Reshaping a helical minibinder against a Pseudomonas DUF6957 protein

The starting design is a 68-residue minibinder that lays its second helix across a DUF6957 domain-containing protein from Pseudomonas. Every structure and every verdict on binding here comes from computation rather than experiment.

Target sequence: MKKMIVTDAELLSNLLFGPGQPLGGSRLGDEELVRLASETFSEKPFCVVRHWMLLDVMLPQSMEKDIKAQGTQATILYAQVMVFDSRGMHQPGGSVLSSYQLEFDGCVFESKDTVFILAGRGSRKHASLPAVQALAAY

Starting binder sequence: NEEEEKEEEDELLEALMAILKALQRRLSESGDEEEREILTRIIDYLILALQLLRVRFRRRRREREAQQ

Modelled complex:
């Protein structure tokens, strides 16, 4: 119990505060982002997020085959701040973790249920599966 | 039909890319700070619009294929 809790805290800390490749998201203001996304994705939920990171998850080969069979890739989005949620489940300042990537184009990250508009600066990192599991449980 | 629709989508994306490239070239040649600010805002807007449209078109294609 105690060793597992400490290990998860170390994995989470290394993931969140460790080095990553800096990336730029959209420089548009939140209102512009929401307007453009609303006009494009009227039938699919979207979120505008800030302080985001793309996590390339190191999966075992069998798991990677499974997610690719679903049409996805082993990349997920984590953001510390959800600025807007089109579903109206608004939690100002709340964090969000996506499912696996369906599409990624510049500042637009699509997962199965949600499109994420990446605002401002973010990063891209490799992540171990245990670190991602610790993040999801957090 | 699907082939005609895909051609129209591709033509739109190509036109937007051409406009974006022209604006980016204009920005690189501009020394006027006010003009540079205007161009930067337009470029940022077009980049996002292009990215959103590409994701939308790929989603529509996936949905059509899933209904076979």
């Amino acid at each position: 119990m105690k060793k597992m809790i400490v290990t998860d805290a170390e994995l989470l800390s290394n993931l969140l505060f460790g080095p990553g490749q800096p990336l730029g998201g959209s420089r548009l203001g939140d209102e512009e982002l929401v307007r453009l996304a609303s006009e494009t994705f009227s039938e699919k939920p979207f979120c505008v997020v800030r302080h985001w990171m793309l996590l390339d998850v190191m999966l075992p080969q069998s798991m990677e085959k499974d997610i690719k069979a679903q049409g996805t890739q082993a990349t997920i989005l984590y953001a510390q701040v959800m600025v807007f949620d089109s579903r109206g489940m608004h939690q100002p300042g709340g964090s969000v973790l996506s499912s696996y990537q369906l599409e990624f184009d510049g500042c637009v990250f699509e997962s199965k249920d949600t499109v994420f508009i990446l605002a401002g600066r973010g990063s891209r990192k490799h992540a171990s599966l245990p670190a991602v599991q610790a993040l999801a449980a957090y | 039909n699907e082939e005609e629709e895909k051609e129209e989508e591709d033509e739109l994306l190509e036109a937007l890319m051409a406009i974006l490239k022209a604006l980016q070239r204009r920005l690189s040649e501009s020394g006027d700070e006010e003009e540079r600010e205007i161009l930067t805002r337009i470029i940022d807007y077009l980049i996002l619009a292009l990215q959103l449209l590409r994701v939308r078109f790929r989603r529509r294609r996936r949905e059509r294929e899933a209904q076979q």

At one end of the interface, binder D44, Y45 and L48 gather around target L28. In the middle, binder L52 and V55 cover a largely hydrophobic surface formed by target L36, T40, F41 and V108, while binder Q51 hydrogen-bonds to the backbone of target C107. At the far end, binder R54, R58 and R62 face the acidic target residues E103, D105 and E110. Each round alters the best design so far, the template, and is judged against it.

Round 1 substitutes R to H at position 41, where the arginine has no lasting contact with the target. If histidine is introduced, binding is predicted to improve. H41 hydrogen-bonds to target E32, although binder L48 loses touch with target L33. The shorter, less flexible side chain probably holds a polar group against the glutamate more steadily. This becomes the template.

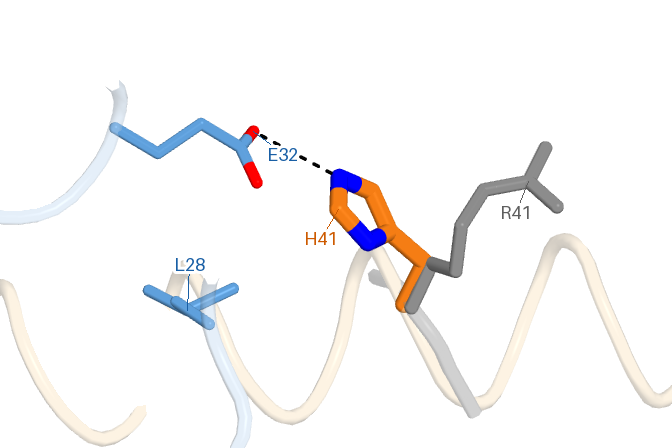
R to H at binder position 41, with the old side chain in gray, the new one in orange, and target L28 and E32 in blue. Dashes in these pictures mark polar contacts in a single prediction; a bond that most other predictions lack is treated as absent in the text.

Round 2 tries H to Y at position 41, replacing the new partner of target E32. With tyrosine present, the binder's modelled hold stays about the same. Y41 also hydrogen-bonds to E32 and rests against both it and target L28. Either ring seems able to supply the bond, and the extra packing brings no clear benefit. H41 stays.

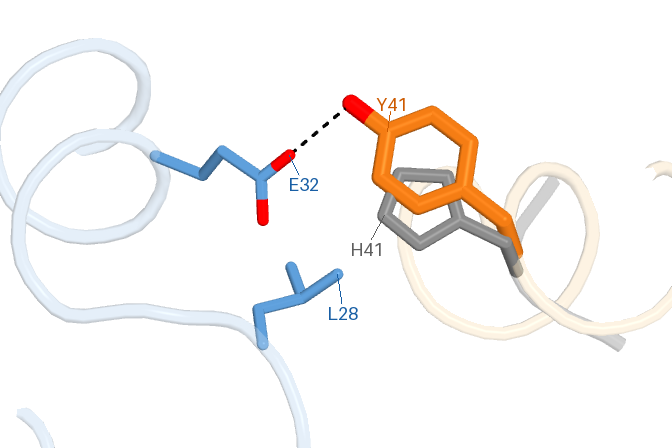
H to Y at binder position 41, beside target L28 and E32.

Round 3 combines D to W at position 44, Q to F at position 51 and V to Y at position 55. In the template, D44 touches target L28 and forms a salt bridge with R27, Q51 meets target D105, G106 and the C107 backbone, and V55 sits against target F41, V108 and E110. The variant's predicted affinity drops steeply, and it cannot be placed reliably on the target. Three large aromatics may be more than this face can accommodate, but none can be blamed individually. All are discarded.

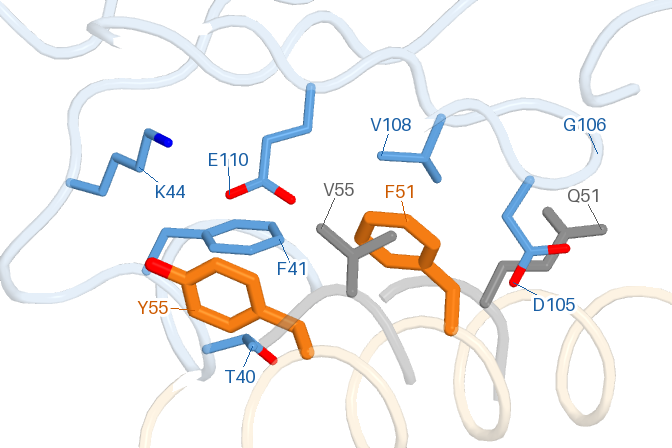
V to Y at binder position 55 and Q to F at position 51, near target F41, D105, G106, V108 and E110.

Round 4 makes R to Y at position 62. The arginine forms salt bridges with target E103 and E110, despite lying near the like charge of target K44. The substitution is a large predicted loss for binding. Y62 finds no stable partner, binder R58 loses its salt bridges, and binder V55 leaves target V108. A neutral ring presumably cannot secure this end of the helix to the glutamates, and the template keeps R62.

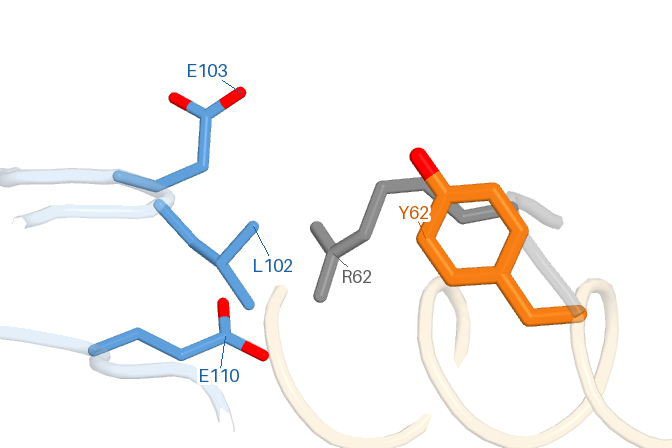
R to Y at binder position 62, with target L102, E103 and E110.

Round 5 brings together A to R at position 18, Y to V at position 45 and Q to H at position 51. A18, on the first helix, has no regular target contact, Y45 lies on target L28 and L36, and Q51 bonds to the target C107 backbone. In silico, the set should leave affinity about where it is. R18 remains unengaged, V45 touches only target L28, and H51 exchanges the backbone bond for one to target D105. The substitutions could each be neutral or could offset one another. The template is unchanged.

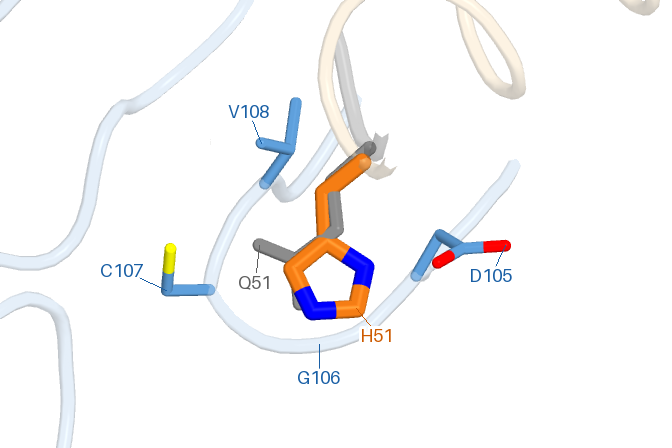
Q to H at binder position 51, with target D105, G106, C107 and V108.

Round 6 changes D to S at position 44, where the aspartate lies against target R27 and L28 and pairs with the arginine's charge. If serine goes in, binding is expected to weaken. S44 still touches target L28 but no longer engages R27, probably because it has neither the charge nor the reach. D44 is retained.

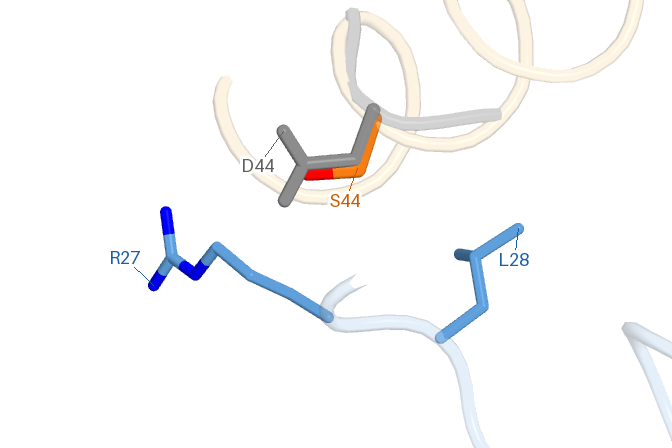
D to S at binder position 44, beside target R27 and L28.

Round 7 makes Y to S at position 45, L to K at position 48 and R to P at position 62. Y45 and L48 both cover target L28 and L36, L48 also reaches target I117, and R62 pairs with target E103 and E110. With these substitutions present, the predicted hold loosens greatly, and no trustworthy bound arrangement emerges. Polar groups on a hydrophobic patch, lost salt bridges and a proline in a helix are all plausible causes that this round cannot separate. The template stands.

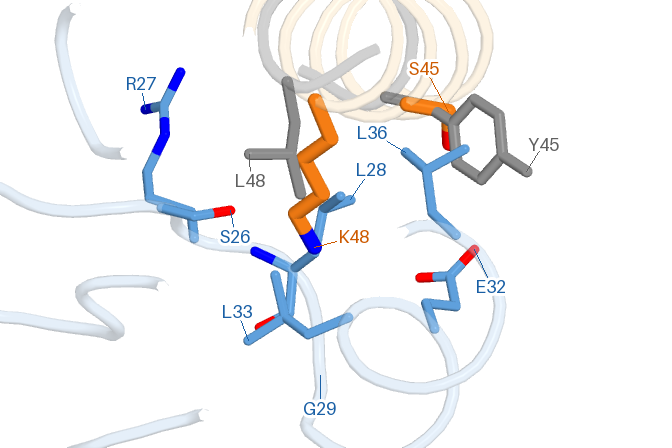
L to K at binder position 48 and Y to S at position 45, with the variant overlaid on the template's pose near target L28, L33 and L36.

Round 8 is T to S at position 40 of the binder, a threonine that only grazes target R27. The variant's computed affinity is maintained. Serine brushes the same arginine just as lightly, so the threonine methyl group appears to contribute little. The substitution is not carried forward.

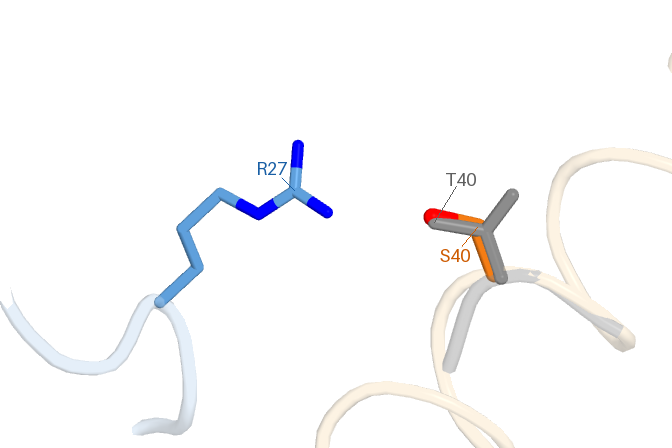
T to S at binder position 40, next to target R27.

Round 9 reverses a charge with R to E at position 58, where the arginine forms salt bridges with target E103 and D105. The substitution is predicted to be binding-neutral. E58 remains against target E103, now with like charges close together. The contacts do not explain this tolerance, which warns against assuming that every modelled salt bridge matters. R58 remains in the template.

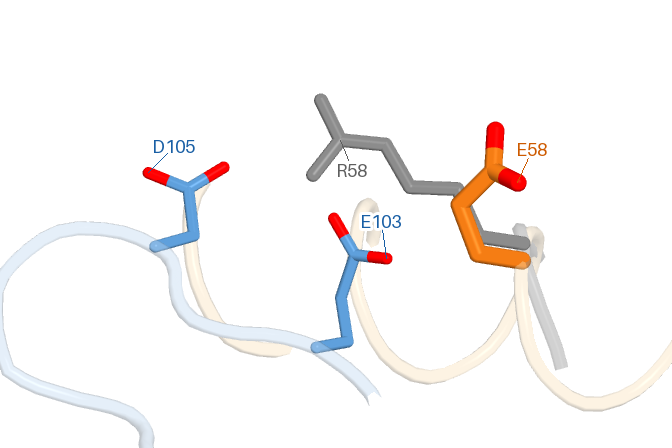
R to E at binder position 58, with target E103 and D105.

Round 10 tries R to Q at position 62, again replacing the partner of target E103 and E110. In silico, this should lower affinity sharply. Q62 makes no persistent contact, and binder V55 comes away from target V108 and E110. Since glutamine and tyrosine can both hydrogen-bond yet fare alike, the likely requirement is a positive charge on a long side chain. R62 stays.

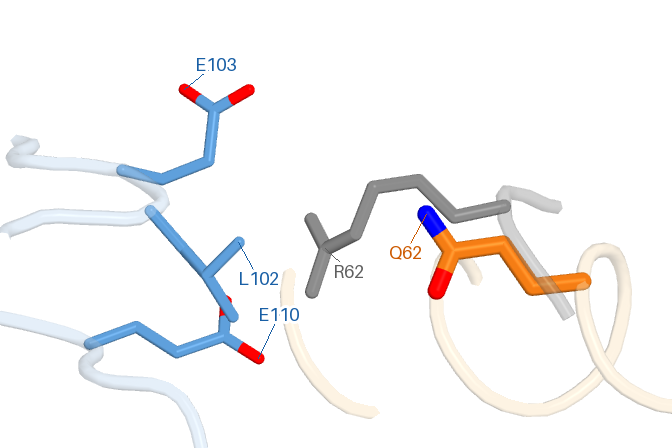
R to Q at binder position 62, with target L102, E103 and E110.

Round 11 substitutes V to R at position 55, where valine nestles against target F41, V108 and E110. If arginine is introduced here, binding is predicted to weaken greatly. R55 does form salt bridges with target E103 and E110 and a hydrogen bond to the V108 backbone. However, binder R54 loses its bridge to target D105, and binder L48 leaves target L28. The long side chain probably unseats the helix, costing more than its own bonds repay. The template keeps valine.

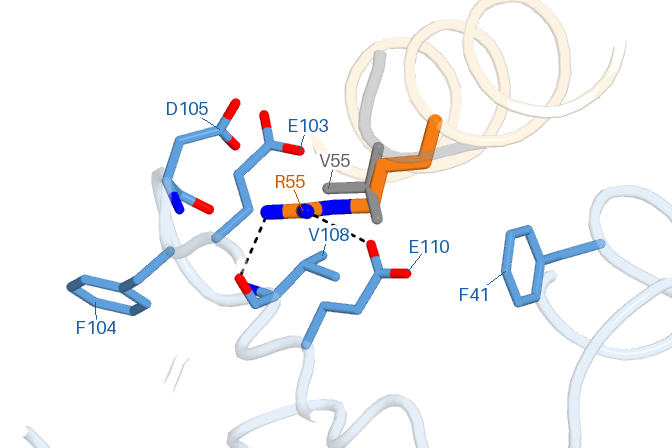
V to R at binder position 55, among target F41, E103, D105, V108 and E110.

Round 12 makes R to E at position 54, whose arginine forms a salt bridge with target D105. With glutamate in place, the modelled hold loosens severely. E54 sets its negative charge beside that aspartate, while binder Q51 loses contact with target D105 and binder V55 with target V108. Repulsion is the likely cause, and charge appears to matter much more here than one helical turn along at position 58. R54 is kept.

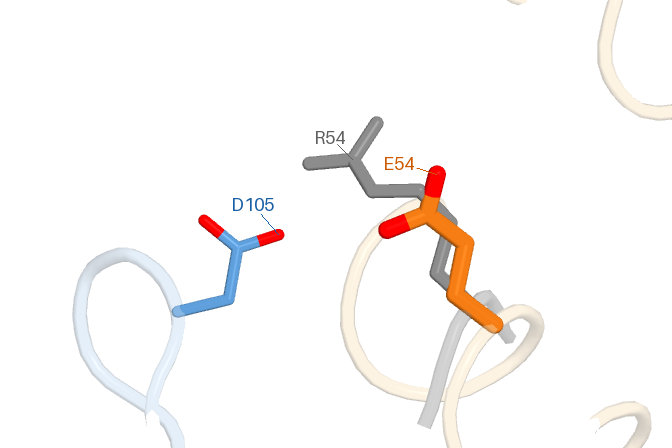
R to E at binder position 54, facing target D105.

Round 13 takes Y to V at position 45 on its own, replacing the ring that lies on target L28 and L36. The variant's predicted affinity increases. V45 touches the same leucines, so the contacts give no obvious reason, though a compact hydrophobic group may fit them more easily. The result suggests that the other substitutions in round 5 masked a benefit. V45 joins H41 in the template.

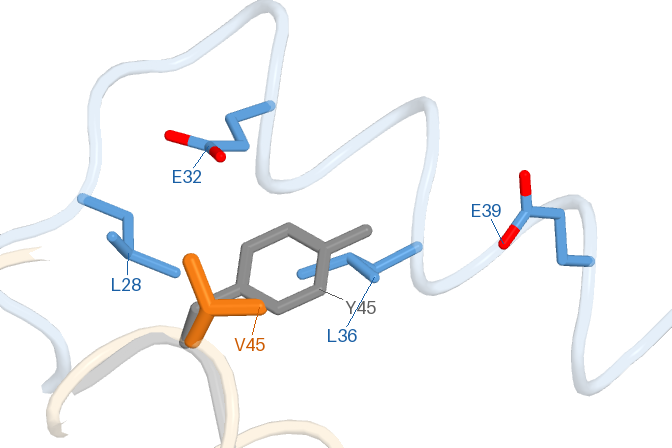
Y to V at binder position 45, with target L28, E32, L36 and E39.

Round 14 changes Q to R at position 51, where glutamine rests on target D105 and G106 and bonds to the C107 backbone. This is a large computed loss for binding. R51 gains a salt bridge to target D105 but gives up the backbone bond, and binder R54 no longer packs against D105. Histidine also lacked that bond in round 5 without such a fall, so arginine's length and charge probably add trouble by disturbing its neighbours. Q51 stays.

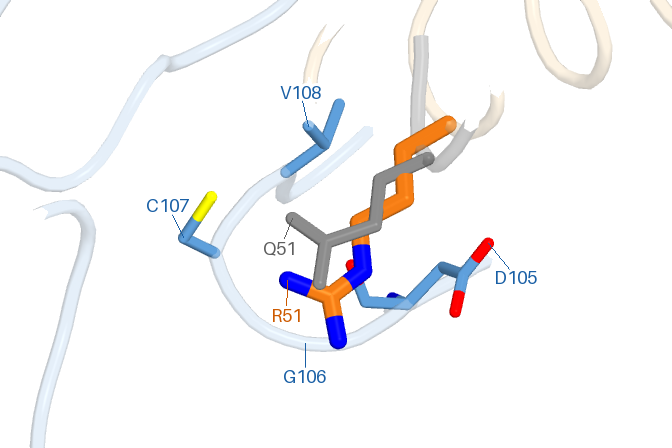
Q to R at binder position 51, with target D105, G106, C107 and V108.

Round 15 combines E to G at position 34, L to M at position 52 and R to Q at position 61. Of the old residues, only L52 consistently meets the target, at L36, A37, T40, F41 and V108. In silico, the combination should raise affinity. M52 reaches target I117 in place of V108 and keeps the other partners, while binder R56 gains a hydrogen bond to the target T40 backbone. Flexible methionine may settle better into this hydrophobic surface. G34 and Q61 remain unengaged, but their contribution cannot be excluded. All three enter the template.

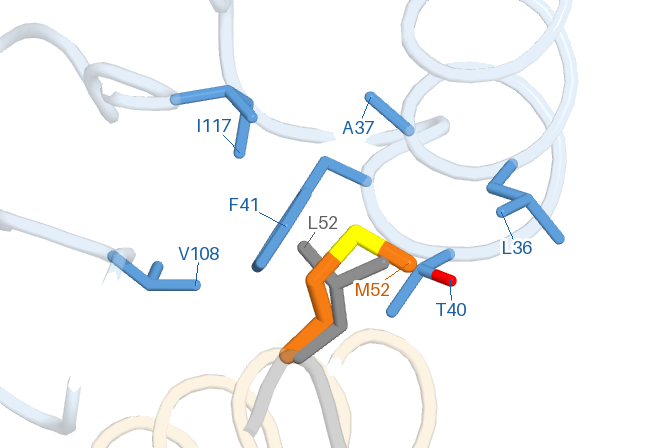
L to M at binder position 52, among target L36, A37, T40, F41, V108 and I117.

Round 16 makes D to Q at position 44, V to M at position 45 and Q to A at position 51. D44 pairs with target R27, V45 covers target L28 and L36, and Q51 meets target D105, G106 and C107. If these go in together, binding is expected to weaken greatly. Q44 and M45 touch only target L28, and A51 only target D105. The lost salt bridge probably contributes, as round 6 suggests, but the backbone bond and some packing disappear with it. None is adopted.

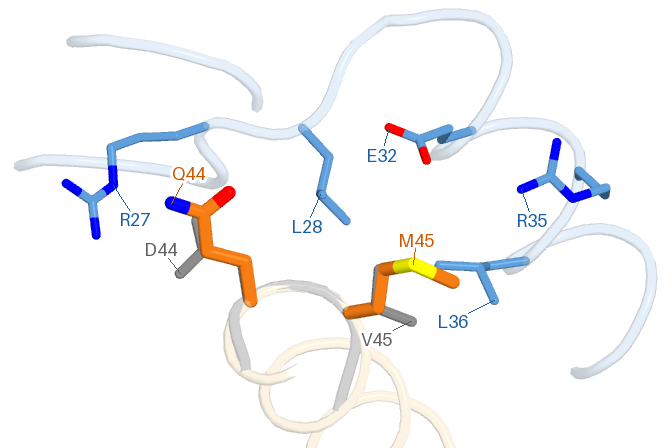
V to M at binder position 45 and D to Q at position 44, near target R27, L28, E32 and L36.

Round 17 substitutes R to P at position 56, where arginine leans on target T40 and bonds to its backbone. With proline present, the predicted hold loosens markedly. P56 touches target T40 and F41 but cannot donate a hydrogen bond, and binder V55 loses target V108. Proline probably also distorts the binding helix, so the cost need not reflect the missing arginine alone. R56 is retained.

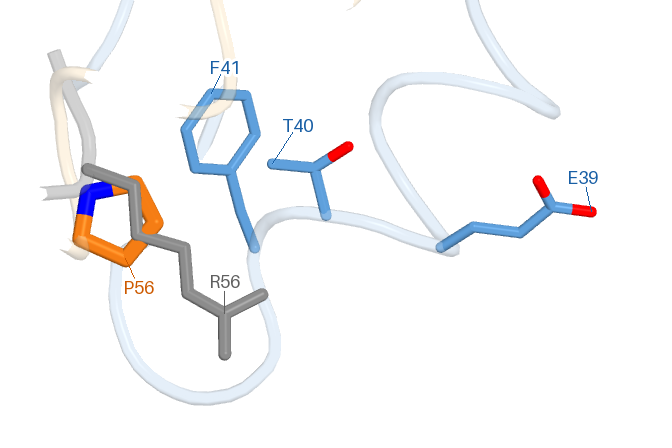
R to P at binder position 56, with target E39, T40 and F41.

The best design overall comes from round 15 and is predicted to bind far better than the start, with a confidently modelled interface. It carries E to G at position 34, R to H at position 41, Y to V at position 45, L to M at position 52 and R to Q at position 61.

Final binder sequence: NEEEEKEEEDELLEALMAILKALQRRLSESGDEGEREILTHIIDVLILALQMLRVRFRRRQREREAQQ

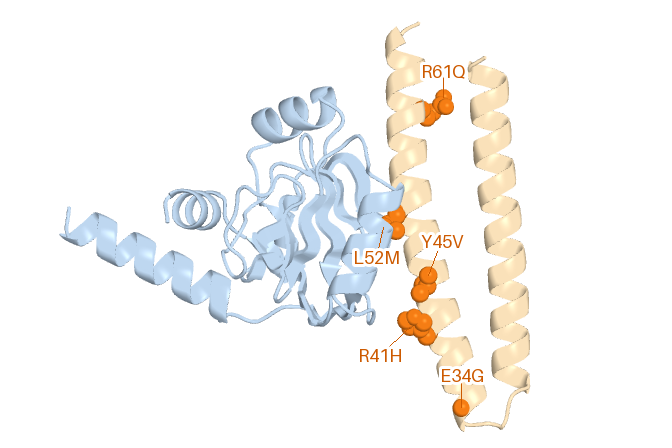
The whole final complex, with the target in pale blue, the binder in pale orange and the side chains that differ from the start as orange spheres.

For this target, the predictions favor an unbroken helix with a hydrophobic centre and complementary polar groups at either end. In the centre, they favor compact valines at binder positions 45 and 55. Binder L48 on target L28 and binder M52 against target L36, F41 and I117 complete that surface, although neither position is tested alone. Alongside them, glutamine at binder position 51 reaches the backbone of target C107.

At one end, the preference is for a hydrogen-bonding ring, histidine or tyrosine, at binder position 41 to meet target E32, and an aspartate at position 44 to meet target R27. At the other, it is for arginine at binder position 54 facing target D105 and at position 62 facing target E103 and E110. Binder positions 40 and 58 tolerate the substitutions tried. The predictions argue against removing the charges at binder positions 44, 54 and 62, putting proline in the binding helix, or placing arginine at 51 or 55, where a new salt bridge comes at the expense of neighbouring contacts.